# Designing a minibinder for Myxococcota PhoB

The target is the phosphate regulon transcriptional regulatory protein PhoB from Myxococcota.

Target sequence: MGHAPELGREEGAASVLRGLGAEVCAIDLWDEPSQLFEDHEDSAVRAIVVEALERPDLAAAALRALRREPRLEHVGALVAVTVAQIQRLDPTNGFDDFLLVPYVPAELYARVRMVEWRRSEFSTEERFKVGQLVIDRAAHEVTVNGAQVVLTAREFSLLSYLCEKRGKVVSRAELLRRVWGVDYDGGERTVDIHVRRLRAKIGAALPLATLRGAGYRLERPSLSEGEAGTEARRLGDGESASEELR

Starting binder: MSIVFIYFGDRNAENPEEYKAAYVRDFRRFIRNLRALSDSEDVRRQAEFLEAFVRAFRESDFR

Predicted complex (target, then binder):
Amino acid sequence: MGHAPELGREEGAASVLRGLGAEVCAIDLWDEPSQLFEDHEDSAVRAIVVEALERPDLAAAALRALRREPRLEHVGALVAVTVAQIQRLDPTNGFDDFLLVPYVPAELYARVRMVEWRRSEFSTEERFKVGQLVIDRAAHEVTVNGAQVVLTAREFSLLSYLCEKRGKVVSRAELLRRVWGVDYDGGERTVDIHVRRLRAKIGAALPLATLRGAGYRLERPSLSEGEAGTEARRLGDGESASEELR
Amino acid sequence: MSIVFIYFGDRNAENPEEYKAAYVRDFRRFIRNLRALSDSEDVRRQAEFLEAFVRAFRESDFR
Repeated sequence: MGHAPELGREEGAASVLRGLGAEVCAIDLWDEPSQLFEDHEDSAVRAIVVEALERPDLAAAALRALRREPRLEHVGALVAVTVAQIQRLDPTNGFDDFLLVPYVPAELYARVRMVEWRRSEFSTEERFKVGQLVIDRAAHEVTVNGAQVVLTAREFSLLSYLCEKRGKVVSRAELLRRVWGVDYDGGERTVDIHVRRLRAKIGAALPLATLRGAGYRLERPSLSEGEAGTEARRLGDGESASEELR
Repeated sequence: MSIVFIYFGDRNAENPEEYKAAYVRDFRRFIRNLRALSDSEDVRRQAEFLEAFVRAFRESDFR
């Protein structure tokens, strides 16, 4: 029998990954997924690979069915296809990336780990924590001290972009282009209005600085998240506790 | 059609630095296992690719 080059040609993703030390479980399309959780109670599924084989047309439906399970809903997913099947991939089918068969073991592993990272709660693309403020981009949710704050779609997009650029000054012109789009013909004052709305809804937990003549900067979180006690918080006039300030 | 579920273990990380450290550790373990499979140039090139990938990822984890 030959050396490692044959490993990925004759074996599925589970065999390749298990042989390299990963903990994996494989099922056929028609099997019940409930067994995944009974045998792995102390572990969480971190990634899914759907091996399309001869039916890439069924892969999206399979993923949707899997994601009806709450423990799999936000798990990153890849579809494995042949080169000939790439033309059949549809970007709206819910997969985060694709893999080519026959597998190259390094590619298989690297792409699975990239998708896992992108979907983790610590990824800068999916979840941001800035002080007491938490922005979950995948869920389109914002919380302050664990309490949900309801934002409009535009308010969320503005906040999300500022979080992505945290620590950097972002000009009003850039915010207008990136959040409202290049075809928006309103003025830069639109940005200021939405910043005011964000400040009103989120309060003192929003570490958003105005830099006169330059734009806006969302401050970086510290390692300890120790903002309390160094600056008065805006929580509402009737609910504010006095803080030592000045 | 086959569906593969991958478990990278439970991570009780409190912050991105702890999560990245565990991620890199698991990644390096995989690379070691890959190198142990064969002395072939193909495996060596794959392992070198993964080393470069994980190095770029872990830049913030160095002291």

All structures and binding effects described here are computed rather than measured, and may be mistaken.

## Trial 1: Y19->H/N33->K/F57->I

In the starting design, the first reference, helical Y19 hydrogen-bonds to target E116 and lies against W117, S120 and F122. Binder N33 bonds to the backbone of target L20, and F57 touches target W117.

Predicted affinity is lower. H19 trades the E116 bond for one to S120, K33 loses the backbone bond, and I57 loses steady contact. Any of these could contribute.

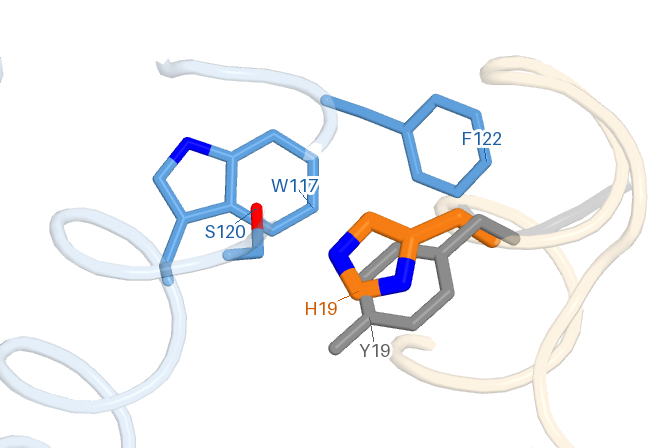
Y19->H beside target W117, S120 and F122, with the old side chain gray, the new one orange and target residues blue. The close-ups each come from a single predicted structure, whose polar contacts are dashed; the discussion ignores those that don't recur across predictions.

## Trial 2: F8->N/D10->W

Both binder positions lie in the loop after the strand. F8 rests against target R46, V112, R113 and E116, while D10 grazes D42 and R46.

The variant scores far below the reference and cannot be placed reliably on the target. Lost aromatic packing or crowding by tryptophan could be responsible.

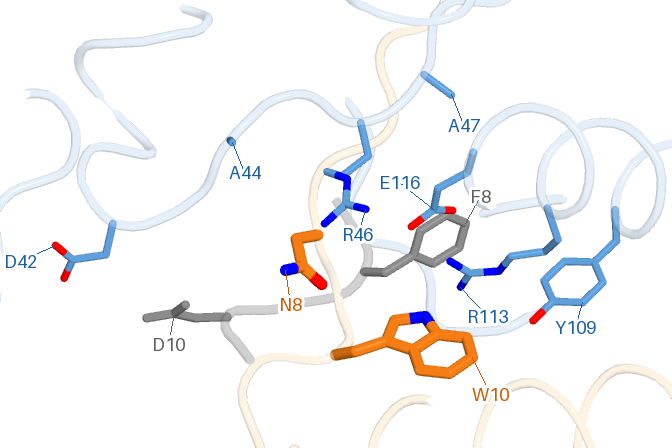
F8->N/D10->W near target R46, Y109, R113 and E116.

## Trial 3: Y7->V/P16->W/V43->F

Binder Y7 pairs its backbone with target E23, bonds to the L36 backbone and contacts V24, C25, H40 and S43 through V45. In the binder's helices, P16 touches target F122 and V43 has no steady partner.

The variant underperforms in silico. V7 keeps the strand pairing but loses the L36 bond and much of the packing, a plausible cost of its short reach. W16 meets target W117 instead, and F43 only brushes P105.

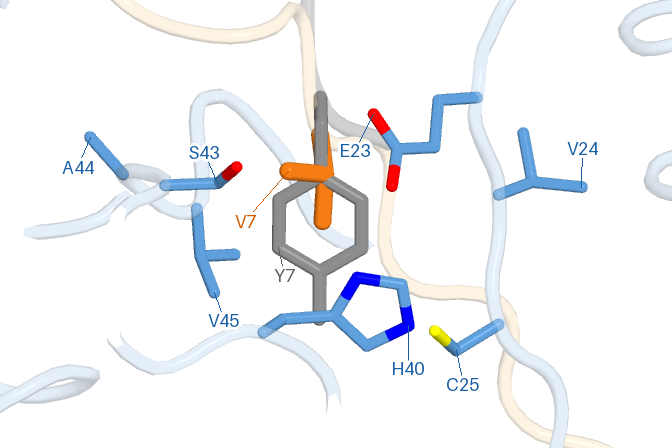
Y7->V with target E23, H40, S43 and V45.

## Trial 4: D26->F/F30->H

On the binder's first helix, D26 lightly touches target Y109 and R113, and F30 sits against L20 and Y109.

These replacements are predicted to destabilize the complex severely, and no dependable binding geometry emerges. Histidine may be too polar beside target L20, though the added bulk at binder position 26 could also matter.

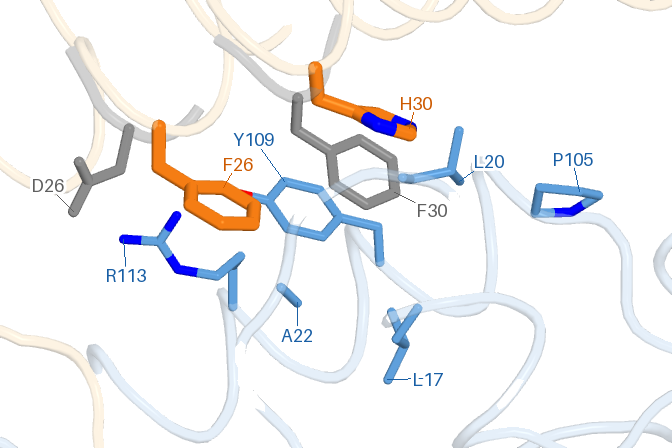
D26->F/F30->H near target L20, Y109 and R113.

## Trial 5: R11->A/F57->M

Binder loop residue R11 skims target R46, and F57, on the second helix, contacts target W117.

Predicted affinity is much higher, and this variant becomes the reference. A11 touches target A44, M57 retains W117, and binder F49 and F53 now reach target A110. Removing a positive charge near R46 may ease repulsion, while flexible methionine may let the helix settle closer. Their separate contributions are unknown.

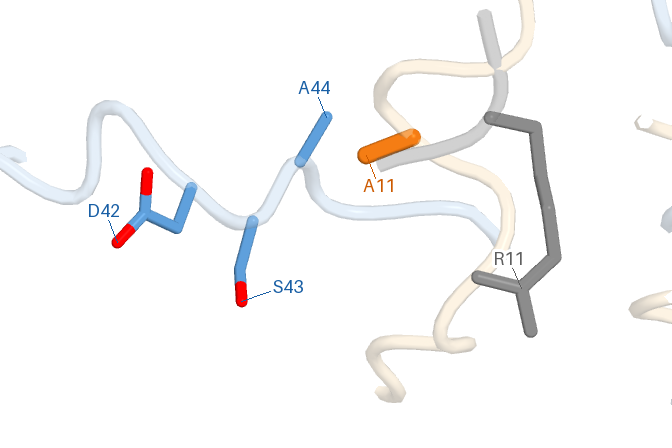
R11->A beside target D42, S43 and A44.

## Trial 6: D10->T/F27->T/F62->L

Binder D10 now forms a salt bridge with target R46 but lies near the like-charged E116. Helical F27 contacts target Y109 and R113, and F62, in the terminal loop, touches W117.

The variant scores above the reference and replaces it. T10 hydrogen-bonds to both R46 and E116, T27 bonds to Y109 and R113, and L62 keeps W117. A neutral hydroxyl can donate and accept hydrogen bonds, so it probably suits the mixed charges around position 10, although no single replacement can claim the gain.

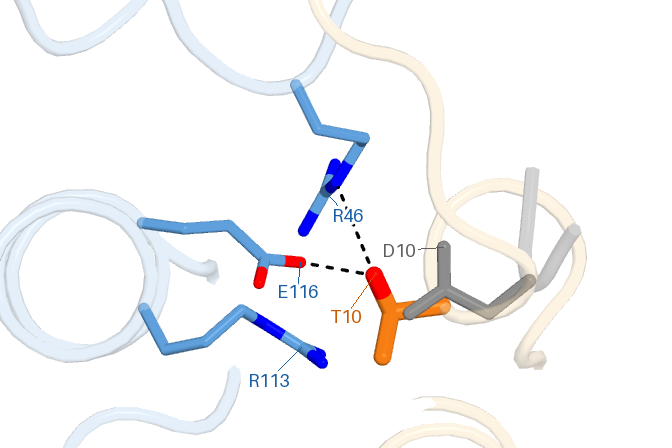
D10->T with target R46, R113 and E116.

## Trial 7: Y19->L/F53->K

Binder Y19 covers target W117, S120 and F122. On the second helix, F53 contacts target A110, R113 and M114.

The pair is predicted to destabilize the complex. L19 loses S120 and K53 has no steady contact, although binder D26 gains a salt bridge with target R113. Lysine is probably a poor match for a partly nonpolar patch that already carries a positive charge.

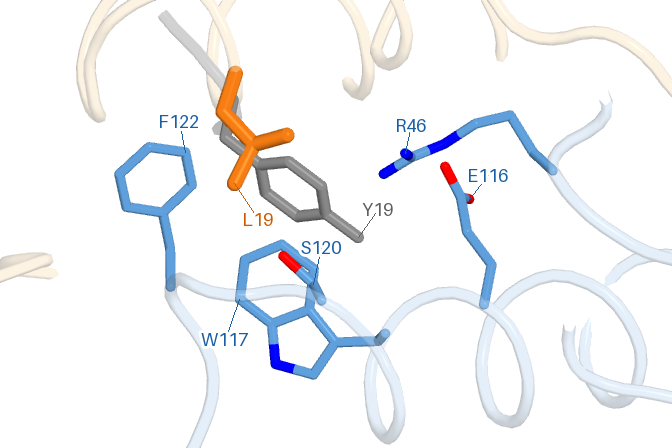
Y19->L near target W117, S120 and F122.

## Trial 8: Y19->N/L37->F/F49->Y

These helical binder residues touch separate patches of the target: Y19 meets W117, S120 and F122, L37 meets L20, and F49 meets A110.

Predicted affinity is far lower. None of the new side chains holds a steady contact, and binder T10 loses its bonds to target R46 and E116. Asparagine may be too small to replace the ring, while the larger residues may fit their nonpolar sites poorly.

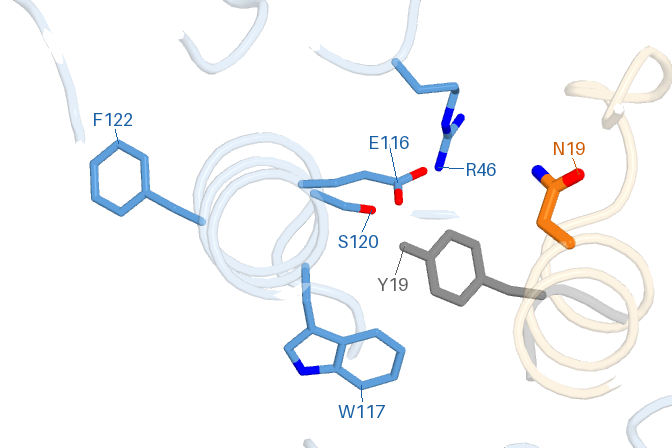
Y19->N near target E116, W117, S120 and F122.

## Trial 9: F5->L/F53->L

Binder F5 pairs its backbone with target C25 and nestles among I27, L36, V45, I48, L66 and L72. F53 touches target A110, R113 and M114.

This variant outperforms the reference in silico and is carried forward. L5 keeps the pairing along with L36, V45, I48 and L72, L53 keeps only A110, and binder L62 gains target F122. The shorter side chains touch less, so contacts alone do not explain the gain. Leucine may simply fit with less strain.

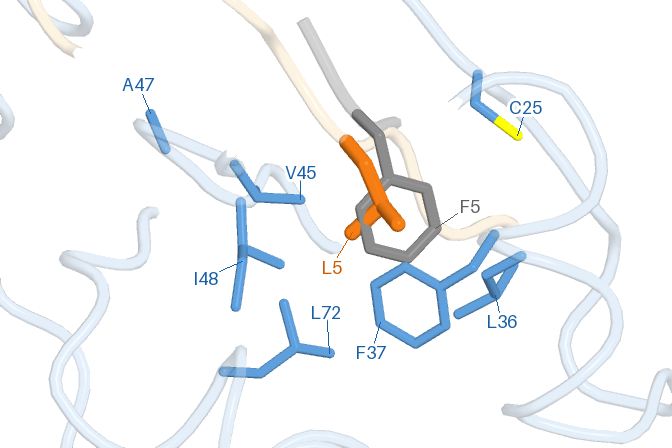
F5->L among target L36, V45, I48 and L72.

## Trial 10: Y7->H/N33->V/L62->Q

Binder Y7 contacts target E23, V24, H40 and S43 through V45. N33 bonds to the target's L20 backbone, and L62 lies against W117 and F122.

The result scores far below the reference. H7 gains a bond to the A44 backbone but loses V24, H40 and S43. V33 has no side-chain donor for L20, and Q62 loses steady contact with the aromatic pair. The new bond apparently cannot offset these losses.

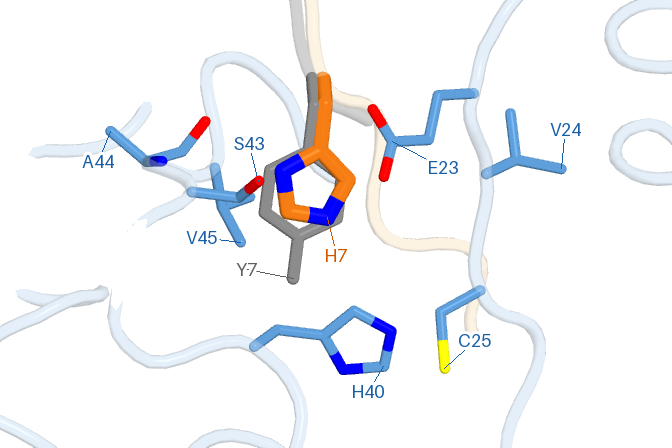
Y7->H with target E23, H40, A44 and V45.

## Trial 11: N15->L/L50->V/L62->R

Binder loop residue N15 grazes target F122, helical L50 touches A106, and L62 contacts W117 and F122.

A large destabilization of the complex is predicted, and the binder's placement becomes uncertain. Arginine, like glutamine before it, may be a poor substitute for leucine against the aromatic pair, but the other replacements cloud that inference.

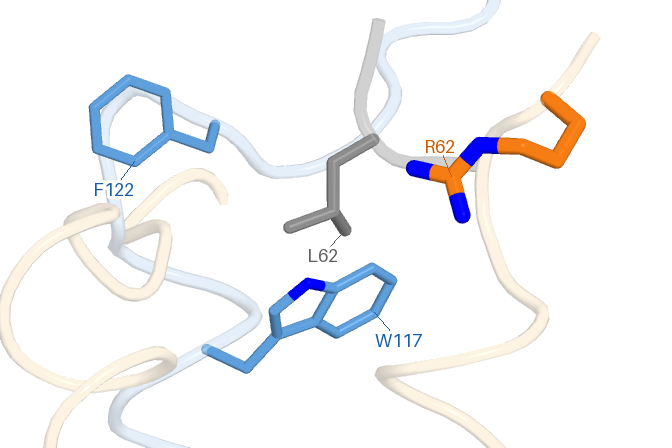
L62->R near target W117 and F122.

## Trial 12: S2->A/F8->N

Binder S2 hydrogen-bonds to target E51 through both backbone and side chain. F8 contacts target R46, Y109, V112, R113 and E116.

The variant underperforms badly in silico. A2 keeps the backbone pairing but lacks the hydroxyl. N8 bonds to E116 and touches R46 but gives up Y109, V112 and R113. Both variants containing N8 fare poorly, suggesting that the ring matters, though neither isolates it.

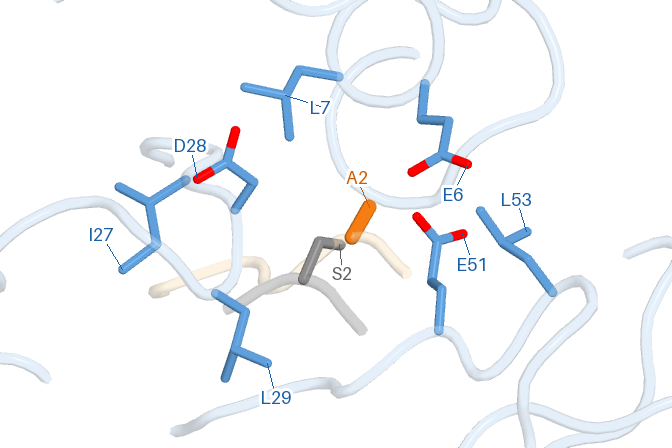
S2->A near target I27, L29 and E51.

## Trial 13: I6->M/N15->T

Binder I6 pairs its backbone with target R46 and A47, and its side chain meets L17, V24, A47 and V112. N15 only skims target F122.

Predicted affinity is lower. Both new residues keep the same partners, so local contacts offer little explanation. Elsewhere, binder F8 loses target Y109 and binder R29 loses its bond to target G21, perhaps reflecting a small shift in fit.

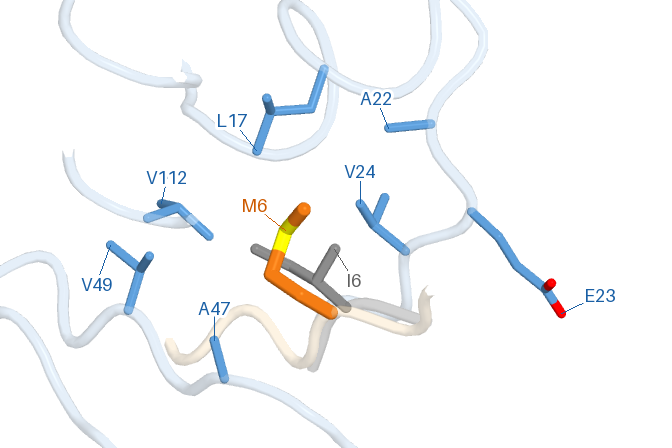
I6->M among target L17, V24, A47 and V112.

## Trial 14: A13->I/Q46->V

Binder loop residue A13 brushes target F122. Q46, on the second helix, touches target V104 and A106 and hydrogen-bonds to the A106 backbone.

This design scores far below the reference, despite new backbone bonds from binder T10 and A11. I13 merely grazes target R46, while V46 keeps A106 but loses V104 and the hydrogen bond. Glutamine's reach and amide may both be useful here.

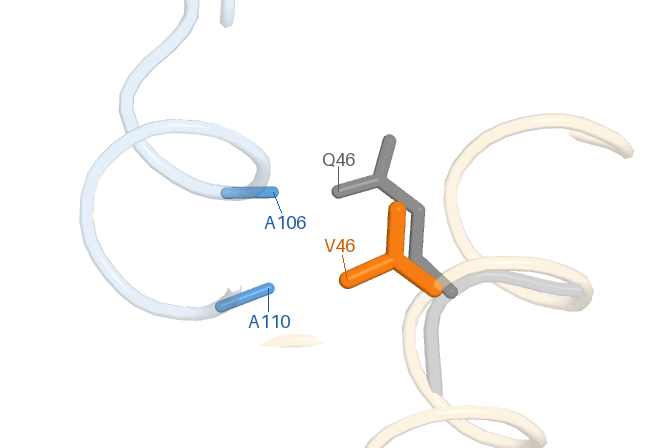
Q46->V near target A106 and A110.

## Trial 15: L5->N/Q46->M

Binder L5 sits among target L36, V45, I48 and L72, while Q46 bonds to the target's A106 backbone.

Predicted affinity is much lower, with no trustworthy model of the complex. Asparagine would bring an amide into a hydrophobic pocket, and methionine would remove one from a hydrogen-bonding site. Either mismatch could be costly.

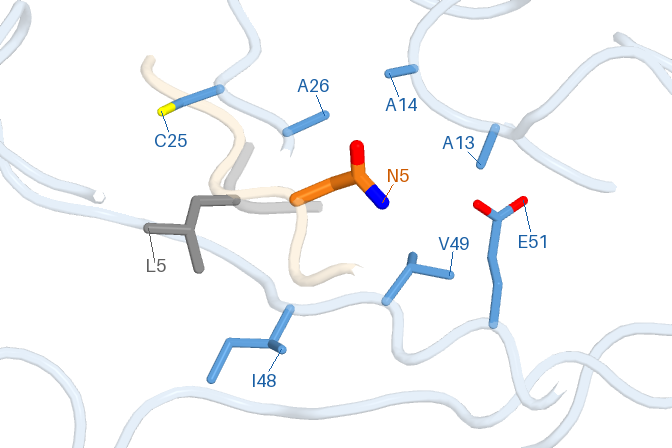
L5->N near target C25, I48 and V49.

## Trial 16: S2->T/Y19->R

Binder S2 offers its hydroxyl to target E51. Y19 bonds to target E116 and lies against W117, S120 and F122.

The pair is predicted to destabilize the complex strongly. T2 keeps the backbone pairing but loses the side-chain bond despite having a hydroxyl. R19 bonds to S120 and forms a salt bridge with E121, yet leaves W117 and F122. The new polar contacts probably cannot replace the aromatic packing.

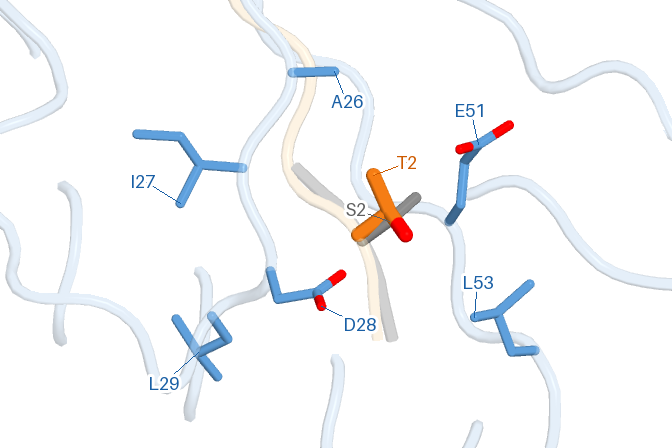
S2->T near target I27, L29 and E51.

## Trial 17: I6->V/A11->W/Q46->F

Binder I6 contacts target L17, V24, A47 and V112. A11 touches target R46, and binder Q46 bonds to the target's A106 backbone.

The variant greatly underperforms in silico, and its binding position is unresolved. Valine may underfill the strand site, either large ring may crowd the interface, and phenylalanine cannot make glutamine's hydrogen bond.

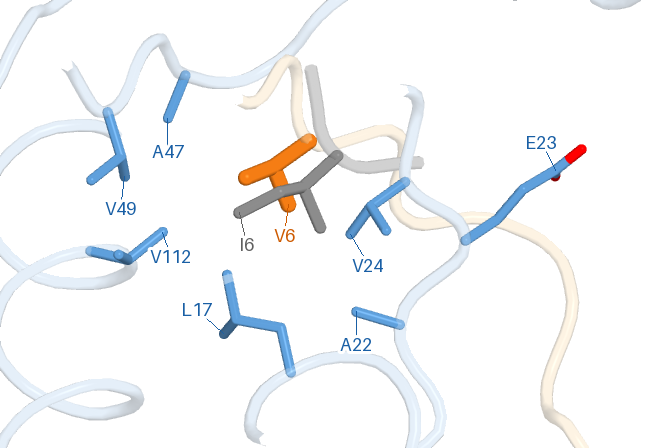
I6->V among target L17, V24, A47 and V112.

## What this target wants from a binder

The best design comes from trial 9 and carries F5->L/D10->T/R11->A/F27->T/F53->L/F57->M/F62->L. It scores far above the start, and its interface is modelled with confidence.

Final binder: MSIVLIYFGTANAENPEEYKAAYVRDTRRFIRNLRALSDSEDVRRQAEFLEALVRAMRESDLR

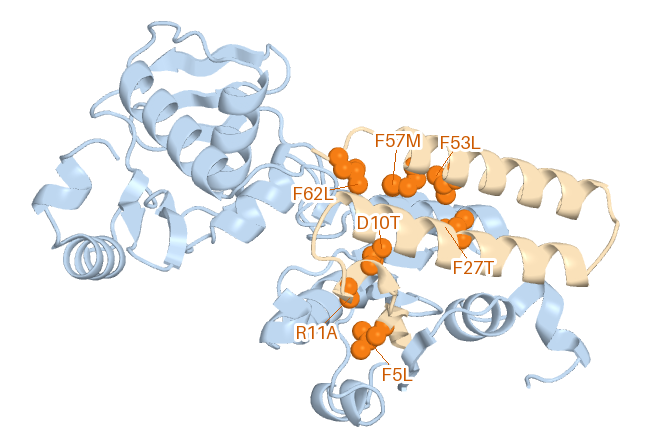
The final complex, with the target pale blue, the binder pale orange and side chains that differ from the start as orange spheres.

The predictions favor a binder strand, residues 2 to 7, that pairs with the target's E23 to I27 strand on one side and its R46 to E51 segment on the other. Along it they prefer serine at 2 for target E51, leucine at 5 and isoleucine at 6 for the hydrophobic pockets, and tyrosine at 7. In the following loop they favor phenylalanine at 8, neutral threonine at 10 between target R46 and E116, and a small, uncharged residue at 11.

On the helices, the favored design places Y19 against target W117 and F122, T27 against Y109, and F30 against L17, L20 and Y109. The amides of binder N33 and Q46 bond to the target backbone at L20 and A106. Nonpolar binder residues complete the interface, with F49 and L53 on target A110, M57 on W117, and L62 on W117 and F122.

The predictions disfavor polar or charged replacements at binder positions 5, 8, 30, 53 and 62, and the loss of either tyrosine at 7 and 19 or either amide at 33 and 46. Every trial combines replacements, so these preferences are inferences from groups of changes.